# Reading a minibinder interface on a Kiloniella GST protein

The target, a GST N-terminal domain-containing protein from Kiloniella (possibly one domain of it): MIFYAVPVSNFCAKVEIVLALKDLSAEVRLPPSGYGSAEYKSIVPAGTVPALIHNDLVLSESDSICEYLEEKHTQQKLLPSTIENRAKVRMLARLHDLKVEPLIRSLFKHMAPTQRDMEFIETVKESLSQRLELLIQLGNFNPYIAGEDITLADCGYAPSLLLAQKMFHESNVSFLLPDEFITWQNRLNKHGKVGPVLKKYGHAVDQWIDLKRTQ

The starting design, a 93-residue minibinder: STAADVKAETKELLKFGQKLADEAGGKHKEYKRFLKSIKAKFEAAVASDDDEATKKAKFESVYEYAYILIFMYTAQKDGMPDDDMGIDFDDDN

Backbone model:
Amino acid sequence: MIFYAVPVSNFCAKVEIVLALKDLSAEVRLPPSGYGSAEYKSIVPAGTVPALIHNDLVLSESDSICEYLEEKHTQQKLLPSTIENRAKVRMLARLHDLKVEPLIRSLFKHMAPTQRDMEFIETVKESLSQRLELLIQLGNFNPYIAGEDITLADCGYAPSLLLAQKMFHESNVSFLLPDEFITWQNRLNKHGKVGPVLKKYGHAVDQWIDLKRTQ
Amino acid sequence: STAADVKAETKELLKFGQKLADEAGGKHKEYKRFLKSIKAKFEAAVASDDDEATKKAKFESVYEYAYILIFMYTAQKDGMPDDDMGIDFDDDN
């Protein structure tokens, strides 16, 4: 099983959390000739990361990759047993990909000091804070986003909120997680399988910010 | 994996990074400066008196930094959106 990834990608870290929780290994590869290159697109038509290759199957989209891994590998289930609870978990997971992460991604160019727009960064902070309050209403946080167990609902938010915190810090913008998310984040950082993935991801983000700072 | 395994993988990645630098000719001075710095960290880890676990951690850190540099360098080549994580290393006039 081949996993095309880059260390700084929060969506790749989302997939890595699922792999770690399921005790799965994959051959990790860097996109040849770079992200989105013609050579890489000859292997993965979307030219994006994450991508998973297993036999003849070529998957893009982190959500589809995570659902494939969940169905293929039944150990350490990341979806609950009832239809209603699975729908809720999937709703929360899609809210990350469609509503939360795009706000966080909008900050990437602002890590370069020459492109930094403080008013825009403050607007993103306000919008992100409002969406975290919505997640508190929709989720459970006892102690995980969807309930007592880790689910697919947790796997995207963990690296993406770590990324957001580091980017706001670099921008000298105060960003405070709600208490429910602080407790949740502390628990994931101490988790035997998730914690190492987040530590590795956080280090990669620090190195990326160091490079962006020179622009 | 062992410190020796990570060292070998890191050495191969740095060789690839150097190939890209050589192909750039006289261009991309910031990329080359960062690559040189990362190579210096690699050589320091090779030369250290650290134990196996500490050496392995140092090689892993060098590997990740090299990987990020190469990713950022290559991400700009195929017209990806500027709101991606890449860096423009061509700042020569």
């Amino acid at each position: 099983m081949i996993f095309y990834a880059v260390p700084v990608s929060n969506f790749c870290a989302k997939v890595e959390i699922v792999l770690a929780l399921k005790d799965l290994s994959a051959e990790v590869r860097l996109p040849p000739s770079g992200y989105g290159s013609a050579e890489y697109k000859s292997i993965v038509p979307a030219g994006t990361v994450p991508a998973l290759i297993h036999n003849d199957l070529v998957l893009s989209e982190s959500d589809s990759i995570c659902e494939y891994l969940e169905e293929k590998h039944t150990q350490q289930k990341l979806l609950p047993s009832t239809i209603e609870n699975r729908a809720k978990v999937r709703m929360l997971a899609r809210l990350h990909d469609l509503k939360v992460e795009p706000l966080i991604r909008s900050l990437f160019k602002h890590m370069a000091p020459t492109q930094r727009d403080m008013e825009f960064i403050e607007t993103v902070k306000e919008s992100l804070s409002q969406r975290l309050e919505l997640l508190i209403q929709l989720g459970n946080f006892n102690p995980y986003i969807a309930g007592e167990d880790i689910t697919l609902a947790d796997c995207g938010y963990a690296p993406s909120l770590l990324l957001a915190q580091k980017m706001f810090h670099e921008s000298n913008v105060s960003f405070l997680l709600p208490d429910e998310f602080i407790t949740w984040q502390n628990r994931l950082n101490k988790h035997g399988k998730v914690g190492p993935v987040l530590k590795k991801y956080g280090h990669a983000v620090d190195q990326w910010i160091d490079l962006k700072r020179t622009q | 994996s062992t410190a020796a395994d990570v060292k070998a993988e890191t050495k191969e990645l740095l060789k690839f990074g150097q190939k890209l630098a050589d192909e750039a000719g006289g261009k991309h001075k910031e990329y080359k400066r960062f690559l040189k710095s990362i190579k210096a960290k690699f050589e320091a880890a090779v030369a250290s008196d650290d134990d196996e676990a500490t050496k392995k951690a140092k090689f892993e850190s060098v590997y990740e930094y090299a990987y990020i540099l190469i990713f950022m360098y290559t991400a700009q080549k195929d017209g990806m959106p500027d709101d991606d994580m890449g860096i423009d290393f061509d700042d020569d006039n």

The site on the target included loops around Val8 and Tyr35, a helix carrying Arg105 and Phe108, and a C-terminal helix bearing Gln207, Trp208 and Leu211. All structures and binding outcomes described here came from computation, not from experimental measurement.

## Helix 3 and the binder's trailing loop

The first mutant put aspartate in place of Glu64, in the binder's helix 3, and leucine in place of Asp88, in the loop that follows. It ranked about level with the start and was not kept. The start had no reliably modelled binding position, while in the mutant Asp64 and Leu88 only grazed the target's Gln207 and Lys212, respectively.

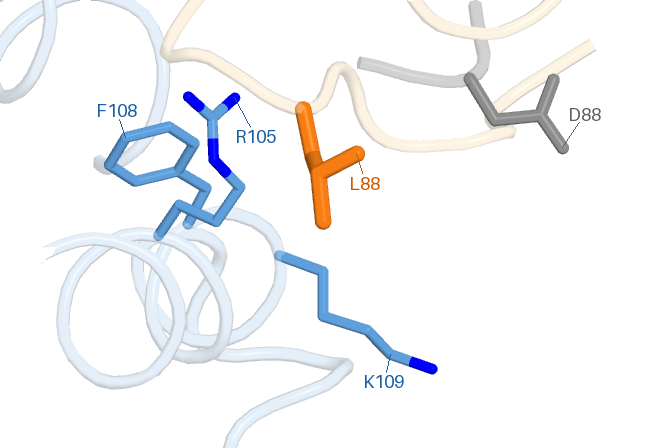
Leucine (orange) in place of Asp88 (gray), with target Arg105, Phe108 and Lys109 (blue) and the old binder laid onto the new pose. Each close-up shows one of several predicted models, with close polar atoms joined by dashes; the description keeps to bonds found in a majority of the models.

With proline in place of Glu64, predicted binding was weaker. Neither version could be placed confidently, so contacts offered no explanation. Proline lacks the backbone hydrogen that helices use for bonding, and may have disturbed helix 3.

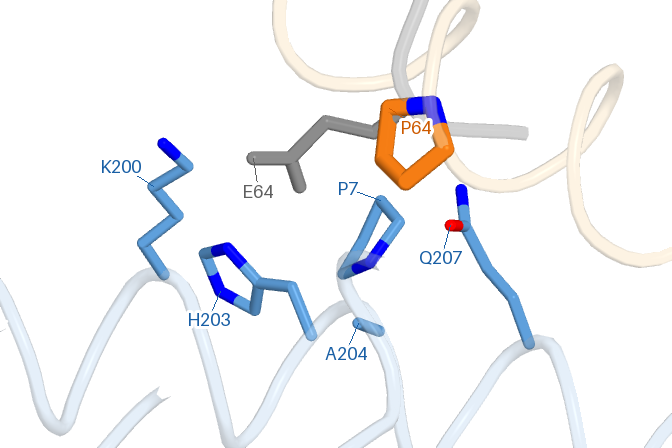
Proline in place of Glu64, with target Pro7, His203 and Gln207.

Glutamate in place of Asp82, in the binder's loop, left the ranking essentially unchanged. The side chain grew longer but kept its negative charge, and the binder's placement remained uncertain.

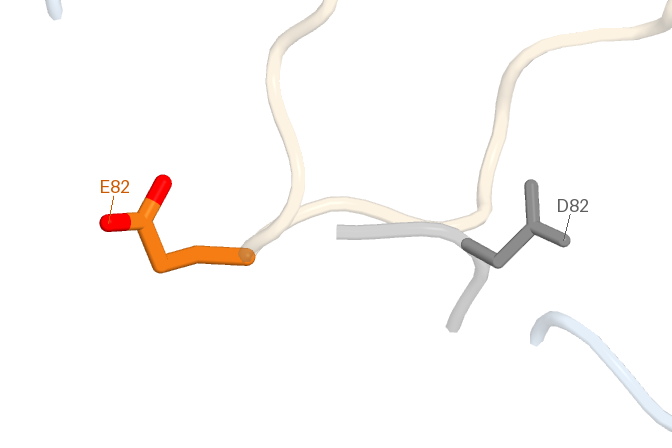
Glutamate in place of Asp82, with the old binder overlaid on the new pose and no target residue near enough to draw.

Arginine in place of Glu30, in helix 2, together with serine in place of Glu64 outperformed the start in silico, becoming the best design so far. The binder now had a defined pose, in which Ser64 hydrogen-bonded to target Gln207 and Arg30 merely brushed target Thr214 and Gln215. A small hydroxyl is a natural partner for a glutamine amide, though this comparison alone could not credit either edit.

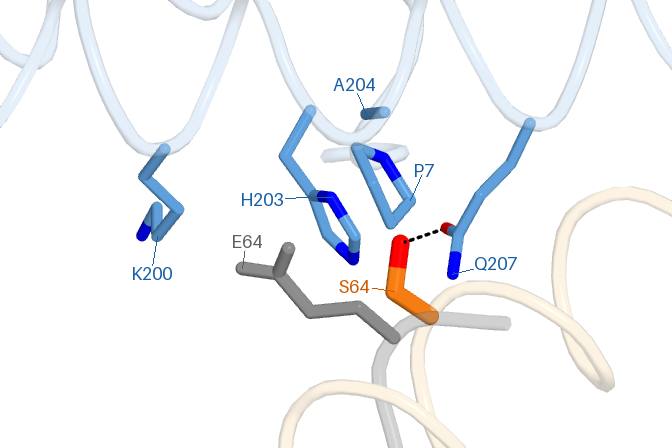
Serine in place of Glu64, with target His203, Ala204 and Gln207.

## The surface around target Trp208 and Leu211

Glutamate in place of Ile68, in helix 3, and tyrosine in place of Ile87, in the loop, made the mutant rank far worse. Ile68 had rested on the target's Val8, Ala204 and Trp208, and Ile87 on its Leu211, Lys212 and Gln215. Afterwards no dependable pose remained. Burying a charge among nonpolar groups is costly, and a tyrosine ring may not fit where isoleucine did, so either edit could have been responsible.

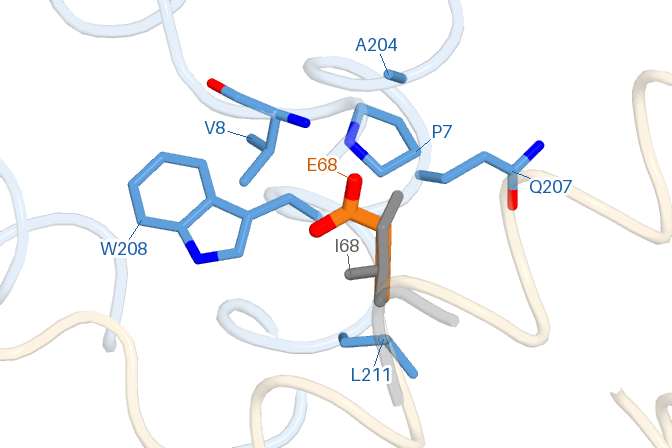
Glutamate in place of Ile68, with target Val8, Ala204 and Trp208.

With arginine in place of Tyr65, in helix 3, and isoleucine in place of Met85, in the loop, predicted affinity fell. Tyr65 had lain against target Gln207 and Leu211, and Met85 against target Val8, Phe108 and Trp208, with backbone hydrogen bonds to Gln207 and Trp208, respectively. The mutant could not be positioned with confidence. Trading a ring for a charge, or a flexible chain for a branched one, plausibly spoiled the fit.

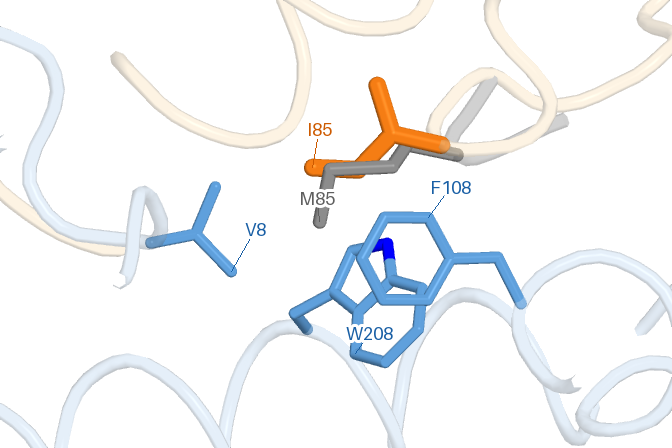
Isoleucine in place of Met85, with target Val8, Phe108 and Trp208.

## The target's Tyr35 loop and C-terminus

Leucine in place of Asp82 improved the modelled interface and was carried forward. The aspartate had made no lasting contact, whereas leucine settled against target Tyr35. The binder's Met80 and Asp84 also gained packing against target Gly36 and Phe108, although its Leu13, Phe16 and Ile68 lost theirs against Leu30, Ser33 and Trp208, respectively. Since glutamate here had changed little in the starting design, the likely benefit was a nonpolar partner for the tyrosine ring.

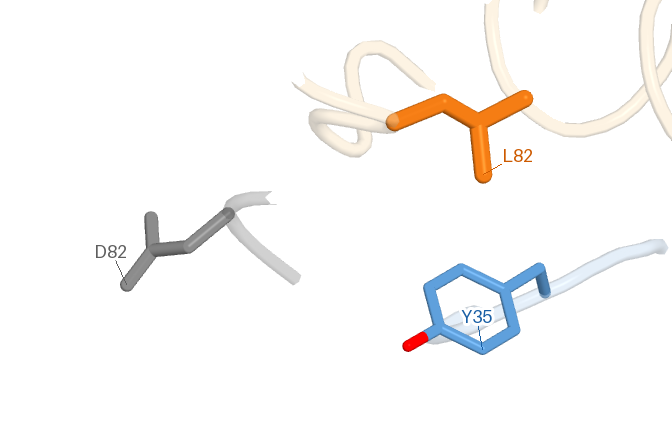
Leucine in place of Asp82, with target Tyr35 and the old binder overlaid on the new pose.

Arginine in place of Ile87 ranked worse than the best design so far. Isoleucine had leaned on target Leu211 and Gln215, but arginine found no steady partner, and the binder's neighbouring Gly86 lost its backbone hydrogen bond to target Lys212. New packing elsewhere, including binder Ile68 and Met72 against target Trp208, apparently did not compensate. A long, charged side chain probably preferred water to this surface.

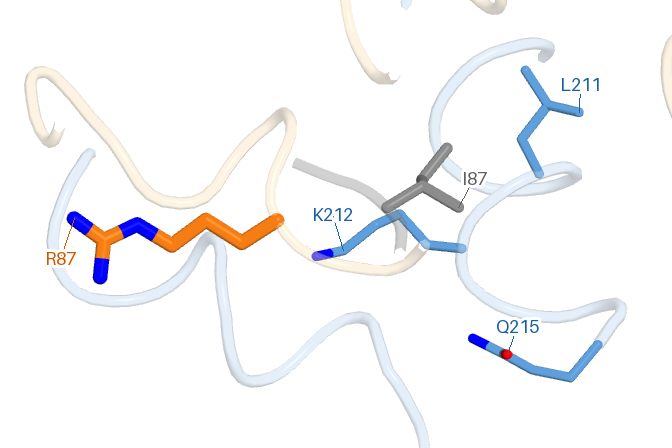
Arginine in place of Ile87, with target Leu211, Lys212 and Gln215.

With asparagine in place of Asp78, in helix 3, predicted binding was far stronger, and the mutant became the best design so far. Aspartate had only skimmed target Ser33 and Gly34. Asparagine hydrogen-bonded to the backbone of target Tyr35 and fitted against Gly36. Meanwhile binder Phe16 gained contact with target Leu30 and Ser33, and binder Ile68 returned to target Trp208.

The two side chains are nearly the same size, but asparagine is neutral and can donate hydrogen bonds as well as accept them. That probably suited the exposed backbone of the target's loop better than a negative charge.

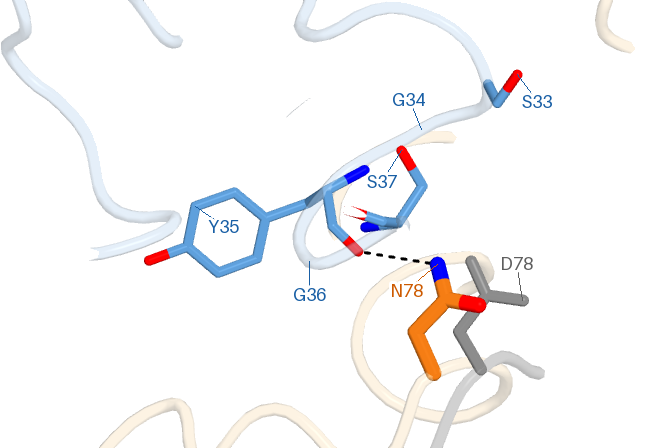
Asparagine in place of Asp78, with the target loop from Ser33 to Ser37.

Asparagine in place of Phe16, in helix 1, underperformed in silico. The phenyl ring had covered target Leu30 and Ser33, while the smaller, polar replacement held no stable contact. Binder Phe71 also parted from target Val8. Although Asn78 gained a hydrogen bond to the target's Ser33 backbone, the lost packing seemed to matter more.

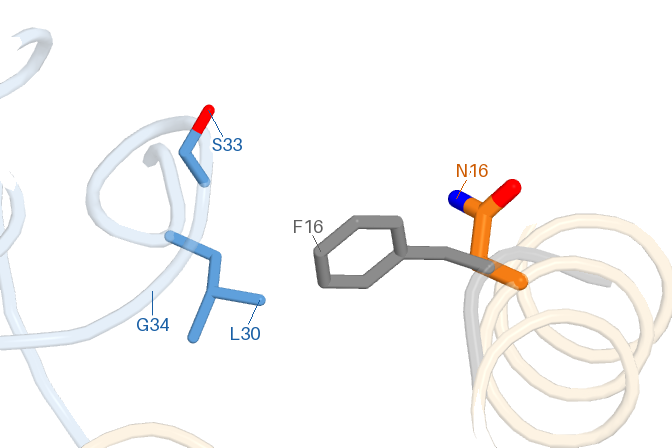
Asparagine in place of Phe16, with target Leu30, Ser33 and Gly34.

When tyrosine went in place of Ser64 and threonine in place of the loop's Met80, the modelled interface deteriorated. Tyr64 exchanged serine's hydrogen bond to target Gln207 for packing against Pro7 and Lys200. Thr80 still touched target Tyr35 and Gly36, as methionine had. The cost could have come from the missing bond, threonine's smaller nonpolar surface, or binder Phe16 slipping off target Leu30.

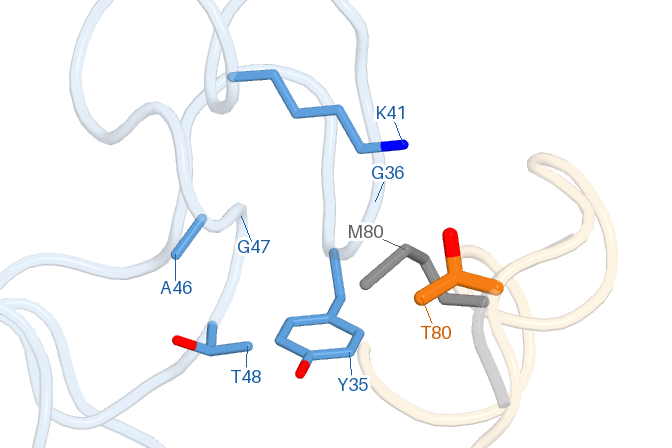
Threonine in place of Met80, with target Tyr35, Gly36 and Lys41.

Leucine in place of Ala75, in helix 3, made predicted affinity fall sharply. Both side chains touched target Tyr35, but in the mutant binder Leu82 lost that same tyrosine, and Phe16 came away from target Leu30 and Ser33. Alanine probably allowed a close approach that the bulkier leucine obstructed. The residue that had helped beside Tyr35 at position 82 thus seemed too large at position 75.

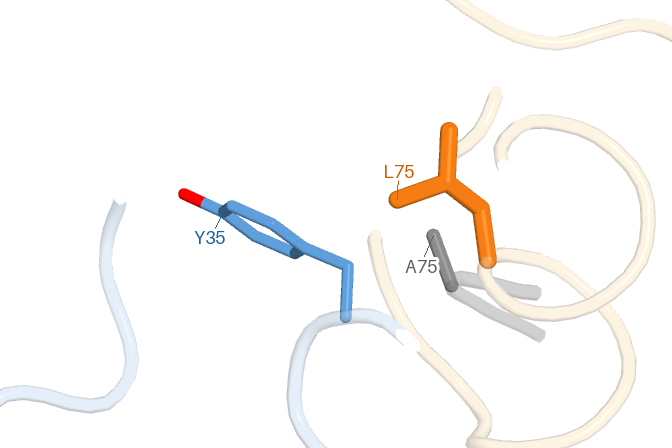
Leucine in place of Ala75, with target Tyr35.

## Along the target's C-terminal helix

A mutant with histidine in place of Phe34, in helix 2, and lysine in place of Gly86, in the loop, ranked worse. Direct contacts did not explain this: His34 still met target Leu211 and Thr214, and Lys86 kept the backbone hydrogen bond to target Lys212. Elsewhere, binder Arg30 and Arg33 gained hydrogen bonds to the target's C-terminal backbone, while Phe16, Phe71 and Met72 lost packing against target Leu30, Val8 and Leu211. Those nonpolar losses may have outweighed the gains, but could not be pinned on either edit.

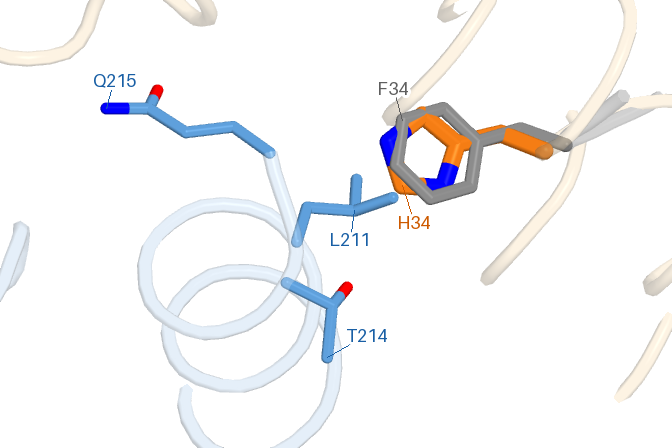
Histidine in place of Phe34, with target Leu211, Thr214 and Gln215.

Histidine in place of Ser61, in helix 3, plus glutamate in place of Gly86 left predicted binding about the same, and neither was kept. Serine had hydrogen-bonded to target His203 and Gln207, whereas histidine engaged only Gln207. Glu86 preserved the bond to target Lys212, as lysine had, which made sense for an interaction formed through the backbone.

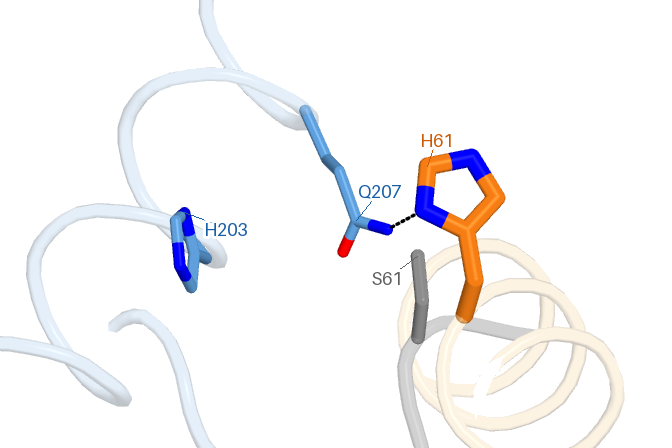
Histidine in place of Ser61, with target His203 and Gln207.

Proline in place of Arg30 performed on a par with the best design so far in silico, so arginine stayed. It had scarcely reached target Gln215, and proline made no persistent contact. This tolerance suggested that Ser64 had contributed more when the two edits arrived together, although serine was never tested alone.

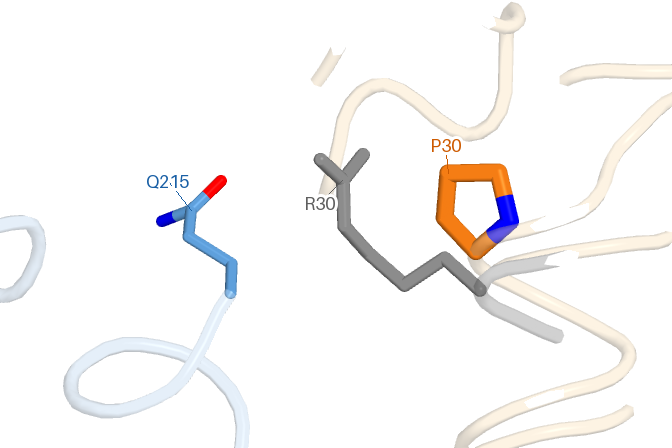
Proline in place of Arg30, with target Gln215.

With threonine in place of Ile87, predicted binding weakened. Threonine formed a hydrogen bond to target Gln215 but gave up isoleucine's packing against Leu211, Lys212 and Gln215. As with arginine, a polar side chain appeared to be a poor substitute for that nonpolar fit.

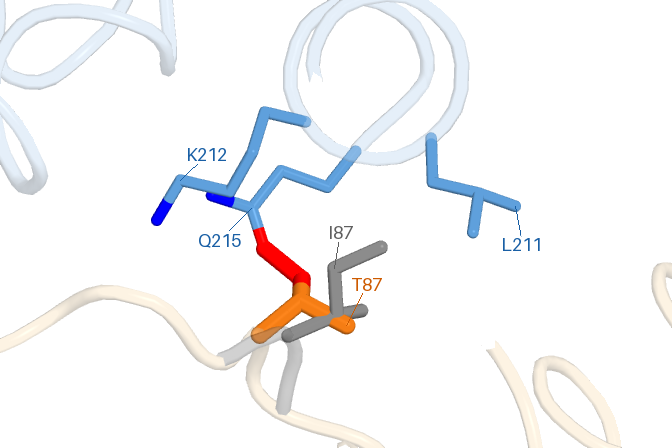
Threonine in place of Ile87, with target Leu211, Lys212 and Gln215.

## The whole interface

The best design overall ranked far better than the start. It carried arginine in place of Glu30, serine in place of Glu64, asparagine in place of Asp78 and leucine in place of Asp82.

Its sequence: STAADVKAETKELLKFGQKLADEAGGKHKRYKRFLKSIKAKFEAAVASDDDEATKKAKFESVYSYAYILIFMYTAQKNGMPLDDMGIDFDDDN

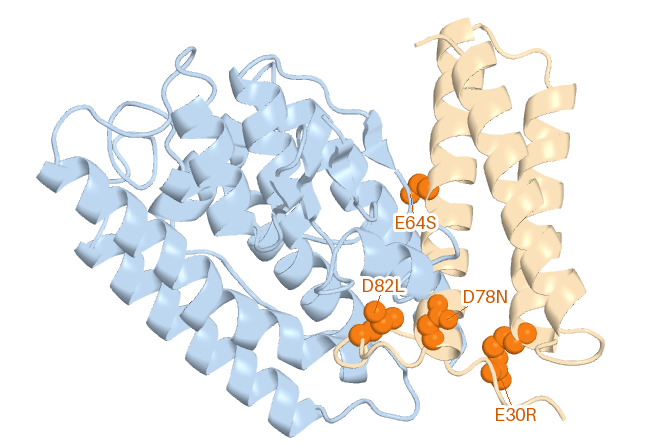
The final complex, with the target pale blue, the binder pale orange and side chains that differ from the start as orange spheres.

The predictions favored a nonpolar core on the target's Val8, Trp208 and Leu211, supplied by binder Tyr65, Ile68, Phe71, Met72, Met85 and Ile87. Among these, only Ile87 was tested alone, and it outranked charged and small polar replacements. Polar contacts bordered the core: binder Ser61 and Ser64 bonded to target Gln207, Tyr67 bonded to the target's backbone at Ala5, Arg29 and Leu30, and Asp83 formed a salt bridge with target Arg105.

Around the target's Tyr35 loop, the predictions favored a neutral amide at binder position 78, a nonpolar side chain at 82, a small one at 75 and an aromatic ring at 16. Position 30 appeared tolerant. They argued against acidic residues at 78 and 82, extra bulk at 75, proline at 64 and, less certainly, charge in the core. In these models, a new hydrogen bond was worth having when it came with packing, and tended not to pay when packing was given up for it.